Binding a loop-rich site on a sea anemone C-type lectin domain

A surface that mixes charged, polar and greasy side chains sets a binder two tasks: to cover the nonpolar groups, and to compensate any polar group that loses its water along the way. The site considered here, on a C-type lectin domain-containing protein from sea anemones (Actiniaria), is such a mixture, built mostly from loops with a few strand residues. Every structure and binding outcome described below comes from computational prediction rather than measurement.

Target sequence: MAKKTLLLLALVLMNNVMLFAQSKNLPLVKKSFRRRHVTYLPCPNDWVSYKGSPSCYKVPRRLTNSWFDARKSCIAMGSDLVKISSDQENDFVALLAHSYFPVTTHLIYQAAWIGLISDTKRIFSWVDATKLAGQFTNWHKGEPNNAVKNEDCAVIYIDSRKTWNDVPCKWVKIPYICEKERA

Starting binder sequence: MNYEELLKKYFTEDEKKKLKELIDKVRSQGGYKKMTTSDEKLIFNLIKKVFERNGAPDSEFDTFVRQVVKKL

Folding the sequences together gives this model.
């Protein structure tokens, strides 16, 4: 009997998380497979999520001109800079940052740091070391273009664009978006 | 310090000319709402380089950038 067939007999609804410890990368398969049957704990105070996300998100109420300082701040909170894996996640995090920093505030640049950085060969990777090649992308048309030298970091526009841009890792003071897995 | 004072304090004549050219280009194309990401990066990078070279405080950089945005 196939293991997935056994789980689909889950009209018994057994919280079947512990029955099948035989898969390589069980946490990945478990997370993907059990999304509909896993109860997540609520996000901690000051962290938010959207329906169906395995993550909690925070936009700290401070600005930094440094991608590295933004990342350090996220890490200090038990998280990292956001990794964006879908259109839904992209729209959520852009709107979340906009809600804290709307265009009518004194925000100089309508963007936020995201967890994307390139190496010396312009190969972008997320903060979890996943290479961007072959993954979801939302670059603004014509980006990344390295228009000014050393544009090794990325931002998301938090206005109506919601697209990504490559920028210098030390640039202008903007917000940033932190992400961590739900407990 | 206002825009004109900061411009005089930190920018060379060539840099003033270049900044004006970039601002005028963006305005001719429909202003801030129509600014391309390339022009945006060129404007902010010019300002950043000038202020960093002069060791200018962040408050003066922020003030100047806000005034540039208002002109776009």
């Amino acid at each position: 009997m196939a293991k997935k067939t056994l789980l689909l007999l889950a009209l018994v609804l057994m919280n079947n998380v512990m029955l099948f410890a035989q898969s390589k990368n069980l946490p990945l398969v478990k997370k993907s497979f059990r999304r509909r049957h896993v109860t997540y704990l609520p996000c901690p105070n000051d962290w938010v999520s959207y329906k169906g996300s395995p993550s909690c998100y925070k936009v700290p109420r401070r600005l930094t001109n440094s991608w590295f300082d933004a990342r350090k701040s996220c890490i200090a909170m038990g998280s990292d800079l956001v990794k964006i894996s879908s259109d839904q996640e992209n729209d959520f995090v852009a709107l979340l940052a906009h809600s804290y920093f709307p265009v009518t505030t004194h925000l100089i640049y309508q963007a936020a740091w995201i967890g994307l950085i390139s190496d010396t060969k312009r190969i972008f990777s997320w903060v979890d070391a996943t290479k961007l090649a072959g993954q979801f992308t939302n670059w603004h048309k014509g980006e990344p273009n390295n228009a000014v030298k050393n544009e090794d970091c990325a931002v998301i526009y938090i206005d109506s664009r919601k697209t990504w841009n490559d920028v210098p890792c030390k640039w202008v003071k903007i917000p940033y978006i932190c992400e961590k897995e739900r407990a | 310090m206002n825009y004109e004072e900061l411009l005089k304090k930190y920018f060379t004549e060539d840099e003033k000319k270049k900044l004006k050219e970039l601002i005028d280009k963006v305005r001719s194309q429909g202003g801030y709402k129509k600014m391309t990401t390339s022009d945006e990066k060129l404007i902010f990078n010019l300002i950043k380089k000038v202020f960093e070279r002069n060791g200018a405080p962040d408050s003066e950089f922020d003030t100047f950038v806000r005034q540039v945005v208002k002109k776009l």

The binder is a 72-residue miniprotein that meets the target with its third and fourth helices. Helix 3 lies across the target's Tyr109, Glu143, Asn145, Tyr157 and Trp171, while helix 4 reaches its His106, Ile108, Val172 and Lys173. Each mutant makes one replacement in the incumbent, the best binder so far, and is compared with it.

The first mutant, p.Glu40Tyr, is predicted to bind more weakly than the starting design. On helix 3, the binder's Glu40 lies against the target's Tyr109 and Tyr157 and hydrogen bonds to both. With tyrosine there, the binder cannot be placed reliably, so its new contacts are unknown. A bulky neutral ring is plausibly a poor substitute for a carboxylate that accepts hydrogen bonds.

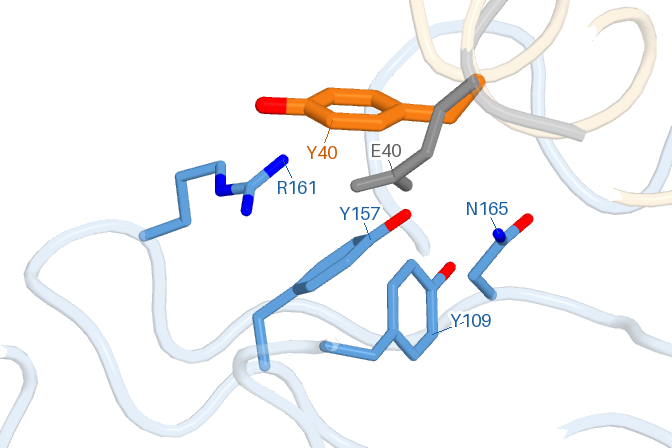
The p.Glu40Tyr mutant is laid onto the incumbent's pose near target Tyr109 and Tyr157, with the old side chain gray, the new one orange and target residues blue. These views use one predicted model apiece and draw its polar contacts as dashes; the description keeps to bonds found in a majority of the models.

With p.Lys41Arg, predicted binding is also weaker. The binder's Lys41, on helix 3, forms salt bridges with the target's Glu143, Glu151 and Asp166, hydrogen bonds to Asn145, Asn165 and the Asp166 backbone, and rests against Glu151 and Trp171. Arginine keeps the charge but yields no dependable pose, which suggests that its broad guanidinium group fits poorly where a compact ammonium group sat.

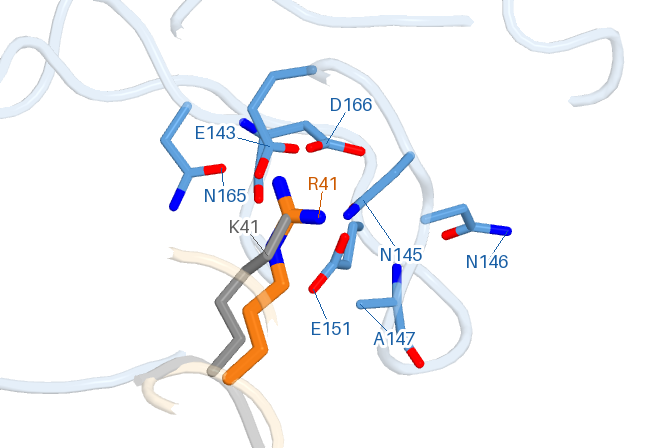
The p.Lys41Arg mutant is overlaid on the incumbent's pose among target Glu143, Asn145, Glu151 and Asp166.

The p.Phe44Ser mutant is predicted to bind more weakly. Phe44, further along binder helix 3, nestles against the target's Tyr109 and Trp171. No trustworthy complex emerges with serine, which is probably too small and polar to cover those rings.

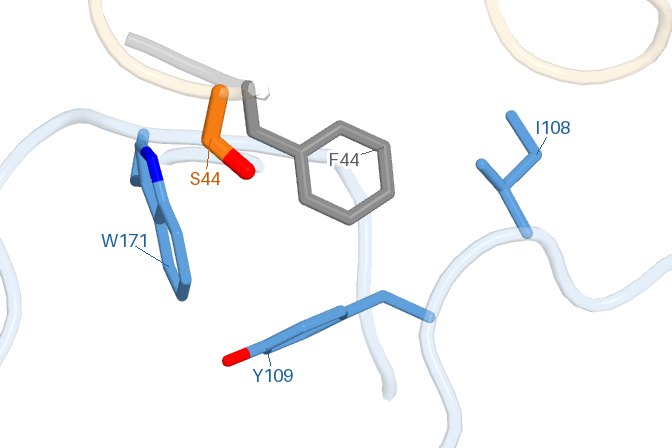
The p.Phe44Ser mutant is superimposed on the incumbent's pose beside target Ile108, Tyr109 and Trp171.

The p.Glu52Gln mutant is predicted to bind more tightly. Neither glutamate nor glutamine at this helix 3 position keeps a steady contact with the target, although the binder's Phe61 gains one with target Ile108. Removing a negative charge might alter the electrostatics or how the helices settle, but local contacts do not explain the gain. This mutant becomes the incumbent.

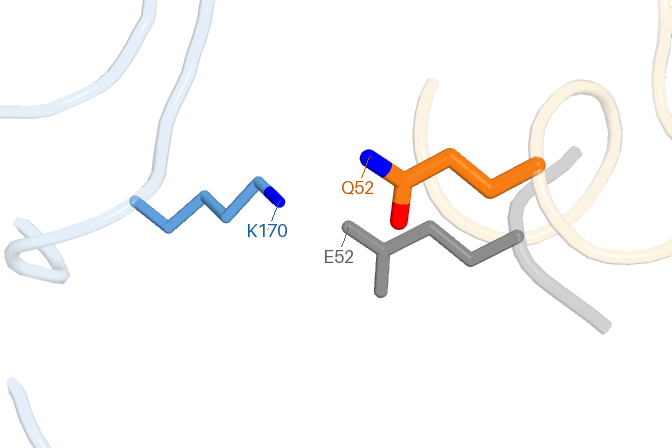
The p.Glu52Gln replacement is shown with target Lys170.

On this new background, p.Lys41Asp is predicted to bind far more weakly. The lysine's salt bridges to target Glu143, Glu151 and Asp166 depend on its length and positive charge. Aspartate has neither, and the mutant has no credible pose. Repulsion from the acidic cluster probably adds to the cost of losing lysine's fit.

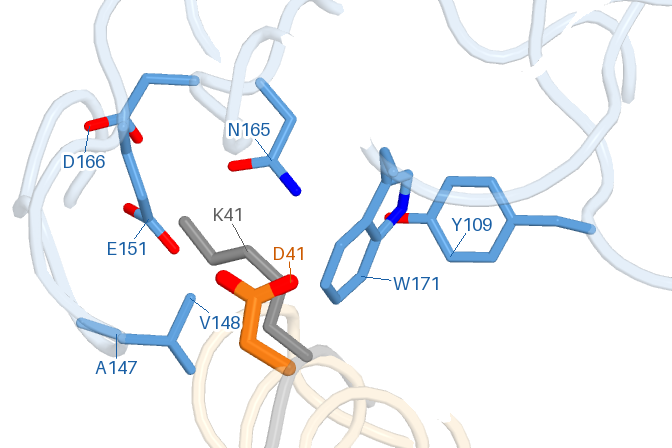
The p.Lys41Asp mutant is laid onto the incumbent's pose near target Glu151, Asn165, Asp166 and Trp171.

Predicted binding weakens with p.Lys48Tyr. The binder's Lys48, on helix 3, leans on target Trp171. Tyrosine keeps that contact and adds target Lys170, while the binder's Arg66 comes to rest against target His106. These additions do not account for the loss, a reminder that touching more of the target need not be favorable.

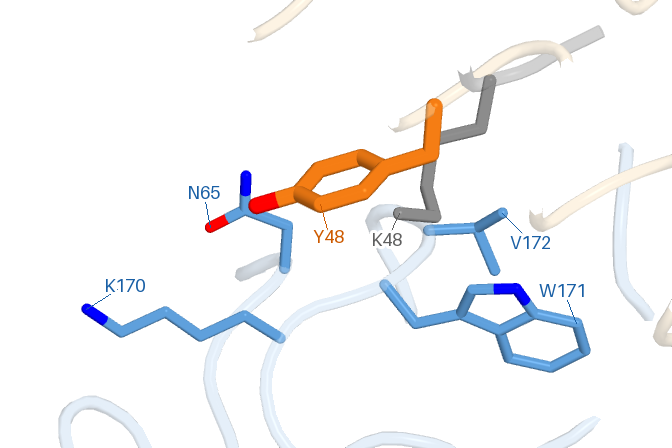
The p.Lys48Tyr replacement appears with target Asn65, Lys170, Trp171 and Val172.

The p.Asn45His mutant is predicted to bind about as tightly as the incumbent. Asn45 on binder helix 3 lies against the target's Val148 and Trp171, and histidine touches the same residues. An imidazole ring seems to serve here much as the amide does. Asparagine stays.

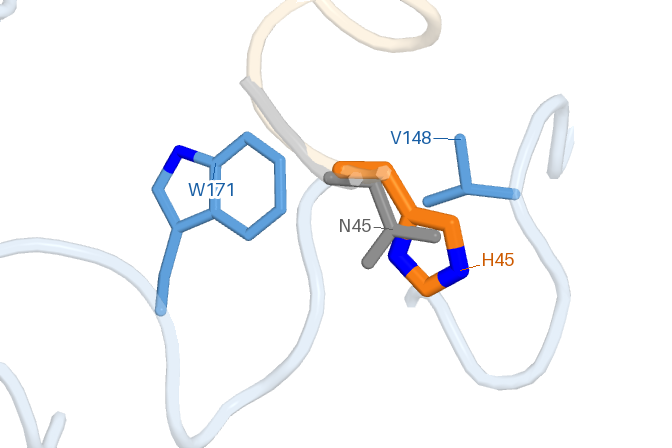
The p.Asn45His replacement is drawn beside target Val148 and Trp171.

For p.Thr37Gln, the prediction is far weaker binding. Thr37, early in binder helix 3, fits against the target's His140 and Tyr157 and hydrogen bonds to Glu143. Glutamine can form hydrogen bonds too, yet the mutant's placement is uncertain. Its longer, more flexible side chain may overshoot a niche suited to threonine's closely held methyl and hydroxyl groups.

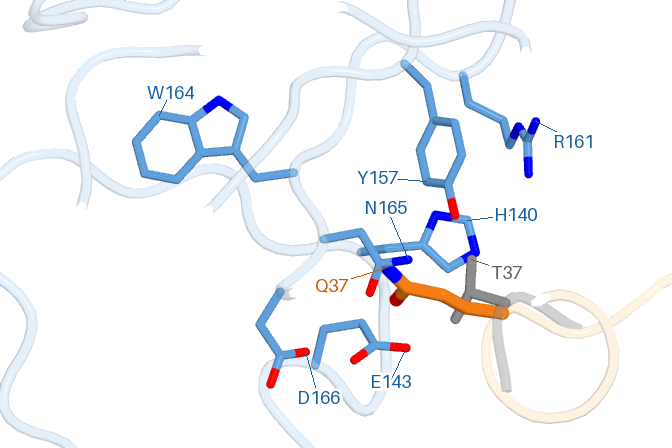
The p.Thr37Gln mutant is overlaid on the incumbent's pose near target His140, Glu143 and Tyr157.

A binder carrying p.Lys48Thr is predicted to bind more weakly. Threonine touches target Val172 instead of Trp171, and the binder's Phe61 loses its contact with target Ile108. A short, branched side chain may be unable to lie along the tryptophan ring as lysine's methylene groups can.

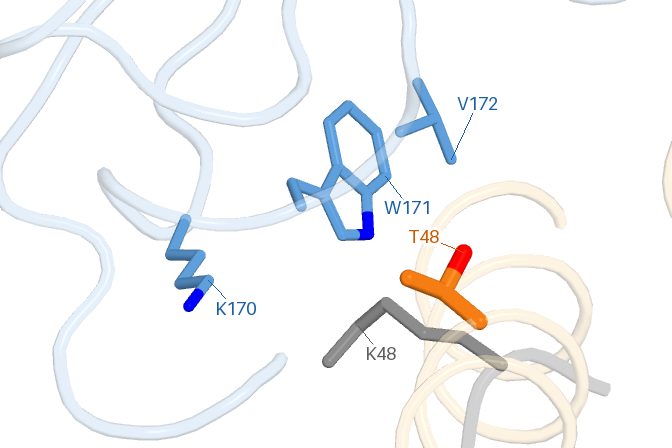
The p.Lys48Thr replacement is shown with target Lys170, Trp171 and Val172.

The p.Lys41Arg replacement, now made in the Gln52 incumbent, gives a mutant predicted to bind far more weakly. Lysine again sits among the target's Glu143, Glu151 and Asp166, and arginine again leaves the complex unresolved. Losses on both backgrounds strengthen the inference that this pocket selects for shape as well as charge.

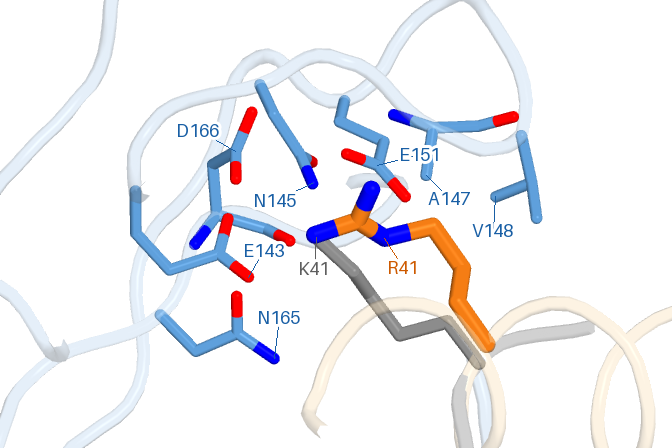
The p.Lys41Arg mutant is laid onto the Gln52 incumbent's pose among target Glu143, Glu151, Asn165 and Asp166.

On helix 4, p.Val65Arg is predicted to bind much more weakly. The binder's Val65 makes a hydrophobic contact with target Ile108, as do its neighbors Phe61 and Arg66. The mutant cannot be positioned with confidence. Arginine probably crowds this cluster and brings a charge that is costly to shield from water.

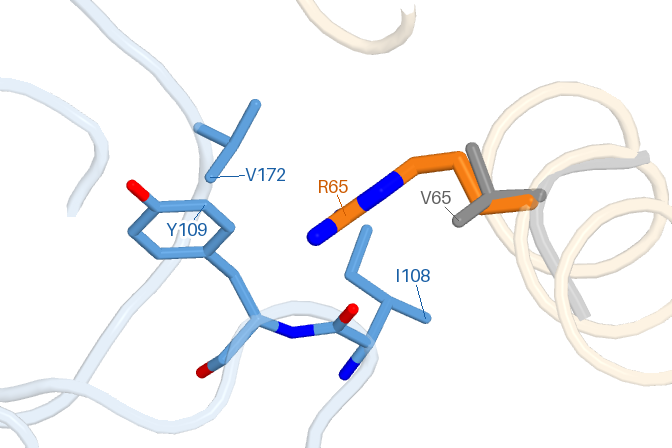
The p.Val65Arg mutant is superimposed on the incumbent's pose by target Ile108, Tyr109 and Val172.

With p.Arg66Glu, the binder is predicted to hold the target far more weakly. Its Arg66, on helix 4, hydrogen bonds to the backbone of target His106 and lies along Ile108. Glutamate gives no reliable arrangement. It is shorter and cannot donate a hydrogen bond to a backbone carbonyl, which may explain the loss, though the reversed charge could also contribute.

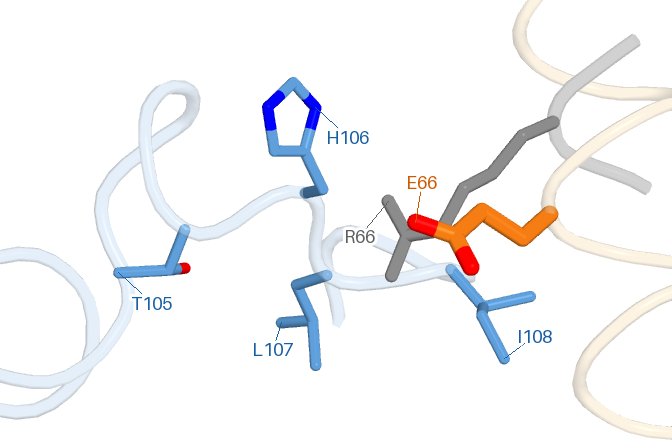
The p.Arg66Glu mutant is overlaid on the incumbent's pose beside target Thr105, His106, Leu107 and Ile108.

The p.Glu40Lys mutant is likewise predicted to bind far more weakly. In this incumbent, Glu40 touches target Tyr109, hydrogen bonds to Tyr157 and forms a salt bridge with Arg161. Lysine yields no convincing pose and would presumably be repelled by that arginine. Taken with the tyrosine result, this points to a preference for the carboxylate.

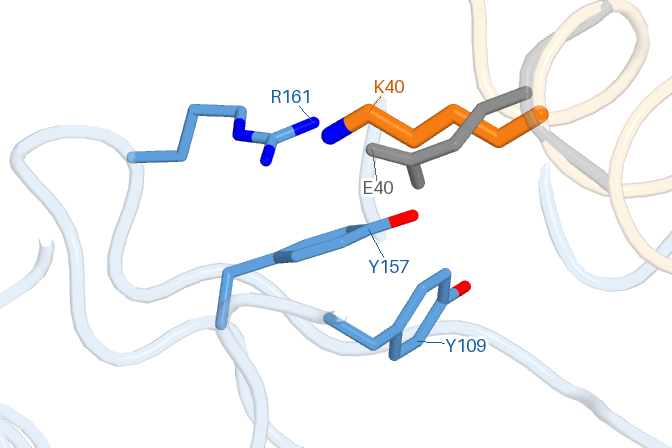
The p.Glu40Lys mutant is laid onto the incumbent's pose near target Tyr109, Tyr157 and Arg161.

For p.Phe44Leu, the prediction is tighter binding. The incumbent's Phe44 touches the target's Ile108, Tyr109 and Trp171, whereas leucine keeps only Tyr109 and Trp171, so the contacts alone do not explain the gain. Given the serine result, the position seems to need hydrophobic bulk, and leucine may fit between the target's rings more comfortably than a rigid phenyl group. Leu44 joins Gln52 in the incumbent.

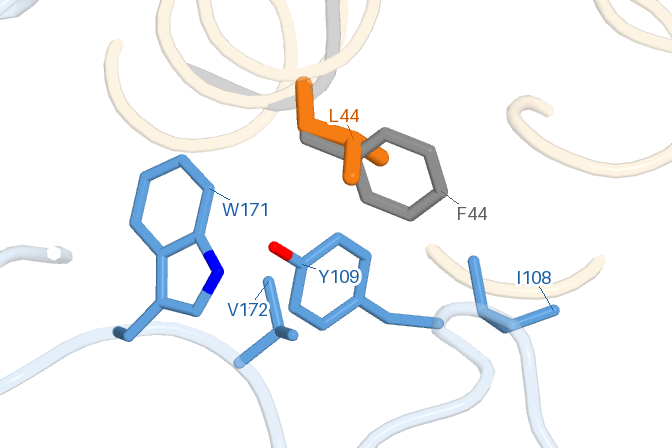
The p.Phe44Leu replacement appears with target Ile108, Tyr109, Trp171 and Val172.

Predicted binding is essentially unchanged by p.Lys48Leu. Leucine rests on target Trp171 as lysine does, suggesting that an aliphatic surface matters more here than a charge. On that reading, threonine is too short and tyrosine perhaps too bulky or rigid. The incumbent keeps Lys48.

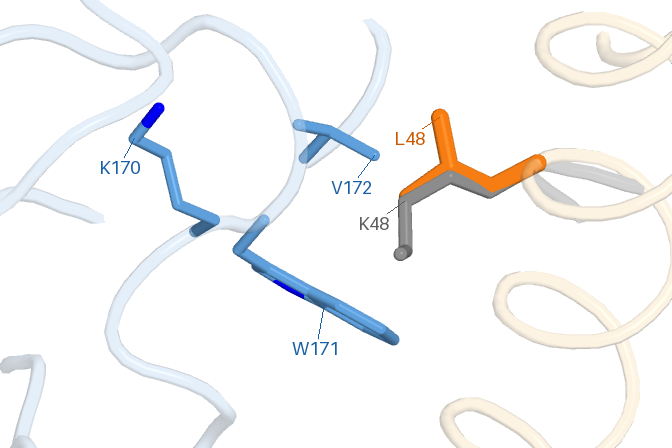
The p.Lys48Leu replacement is drawn with target Lys170, Trp171 and Val172.

The p.Ser38Thr mutant is predicted to bind more tightly. Serine and threonine at this helix 3 position both hydrogen bond to target Asn145, and the binder's Leu42 loses a contact with target Val148. The extra methyl group may help hold the hydroxyl in a useful orientation, but the contacts offer no clear explanation. Thr38 is carried forward.

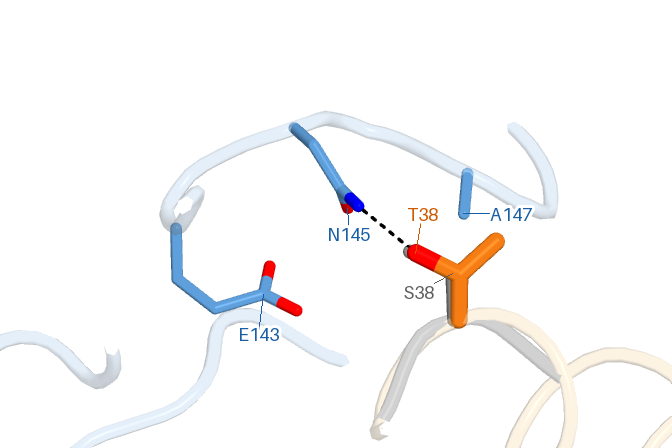
The p.Ser38Thr replacement is shown beside target Glu143, Asn145 and Ala147.

The best design in the series is p.Ser38Thr/p.Phe44Leu/p.Glu52Gln. It is predicted to bind far more tightly than the starting design, and its interface is modelled with confidence.

Final binder sequence: MNYEELLKKYFTEDEKKKLKELIDKVRSQGGYKKMTTTDEKLILNLIKKVFQRNGAPDSEFDTFVRQVVKKL

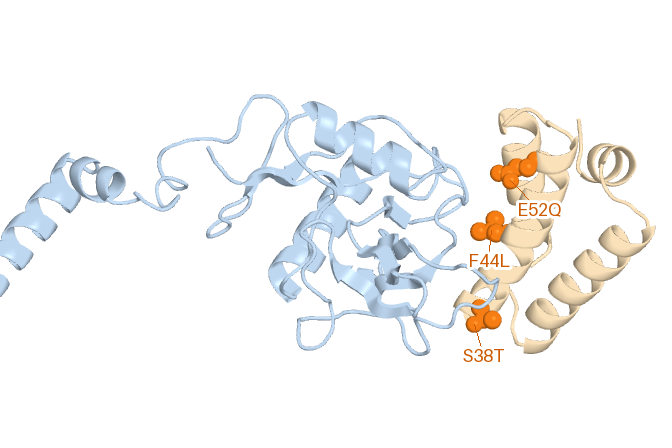
The whole final complex is shown with the target pale blue, the binder pale orange and the side chains that differ from the start as orange spheres.

Against this target, the predictions favor a closely fitted set of polar residues on binder helix 3. They call for lysine at position 41, in the acidic pocket of target Glu143, Glu151 and Asp166, and for glutamate at 40, facing target Tyr157 and Arg161. Threonines at binder positions 37 and 38 supply compact hydrogen-bonding groups to target Glu143 and Asn145, respectively.

Beside these, the predictions favor moderately sized nonpolar surfaces: leucine at binder position 44 against target Tyr109 and Trp171, and lysine or leucine at 48 along that same tryptophan. Binder position 45 accepts asparagine or histidine, and 52 does better with glutamine than glutamate despite having no steady partner. On helix 4, Val65 and Arg66 are worth keeping around target Ile108. The binder's Phe61 and Asp62 also touch that isoleucine, and its Asp58 pairs with target Lys173, though no mutant tests these positions.

The predictions disfavor charge reversal at binder positions 40, 41 or 66, a long charged side chain at 65, glutamine at 37, small polar residues at 44 or 48, and tyrosine at 40 or 48. At position 41, even the seemingly conservative replacement by arginine is expected to weaken binding.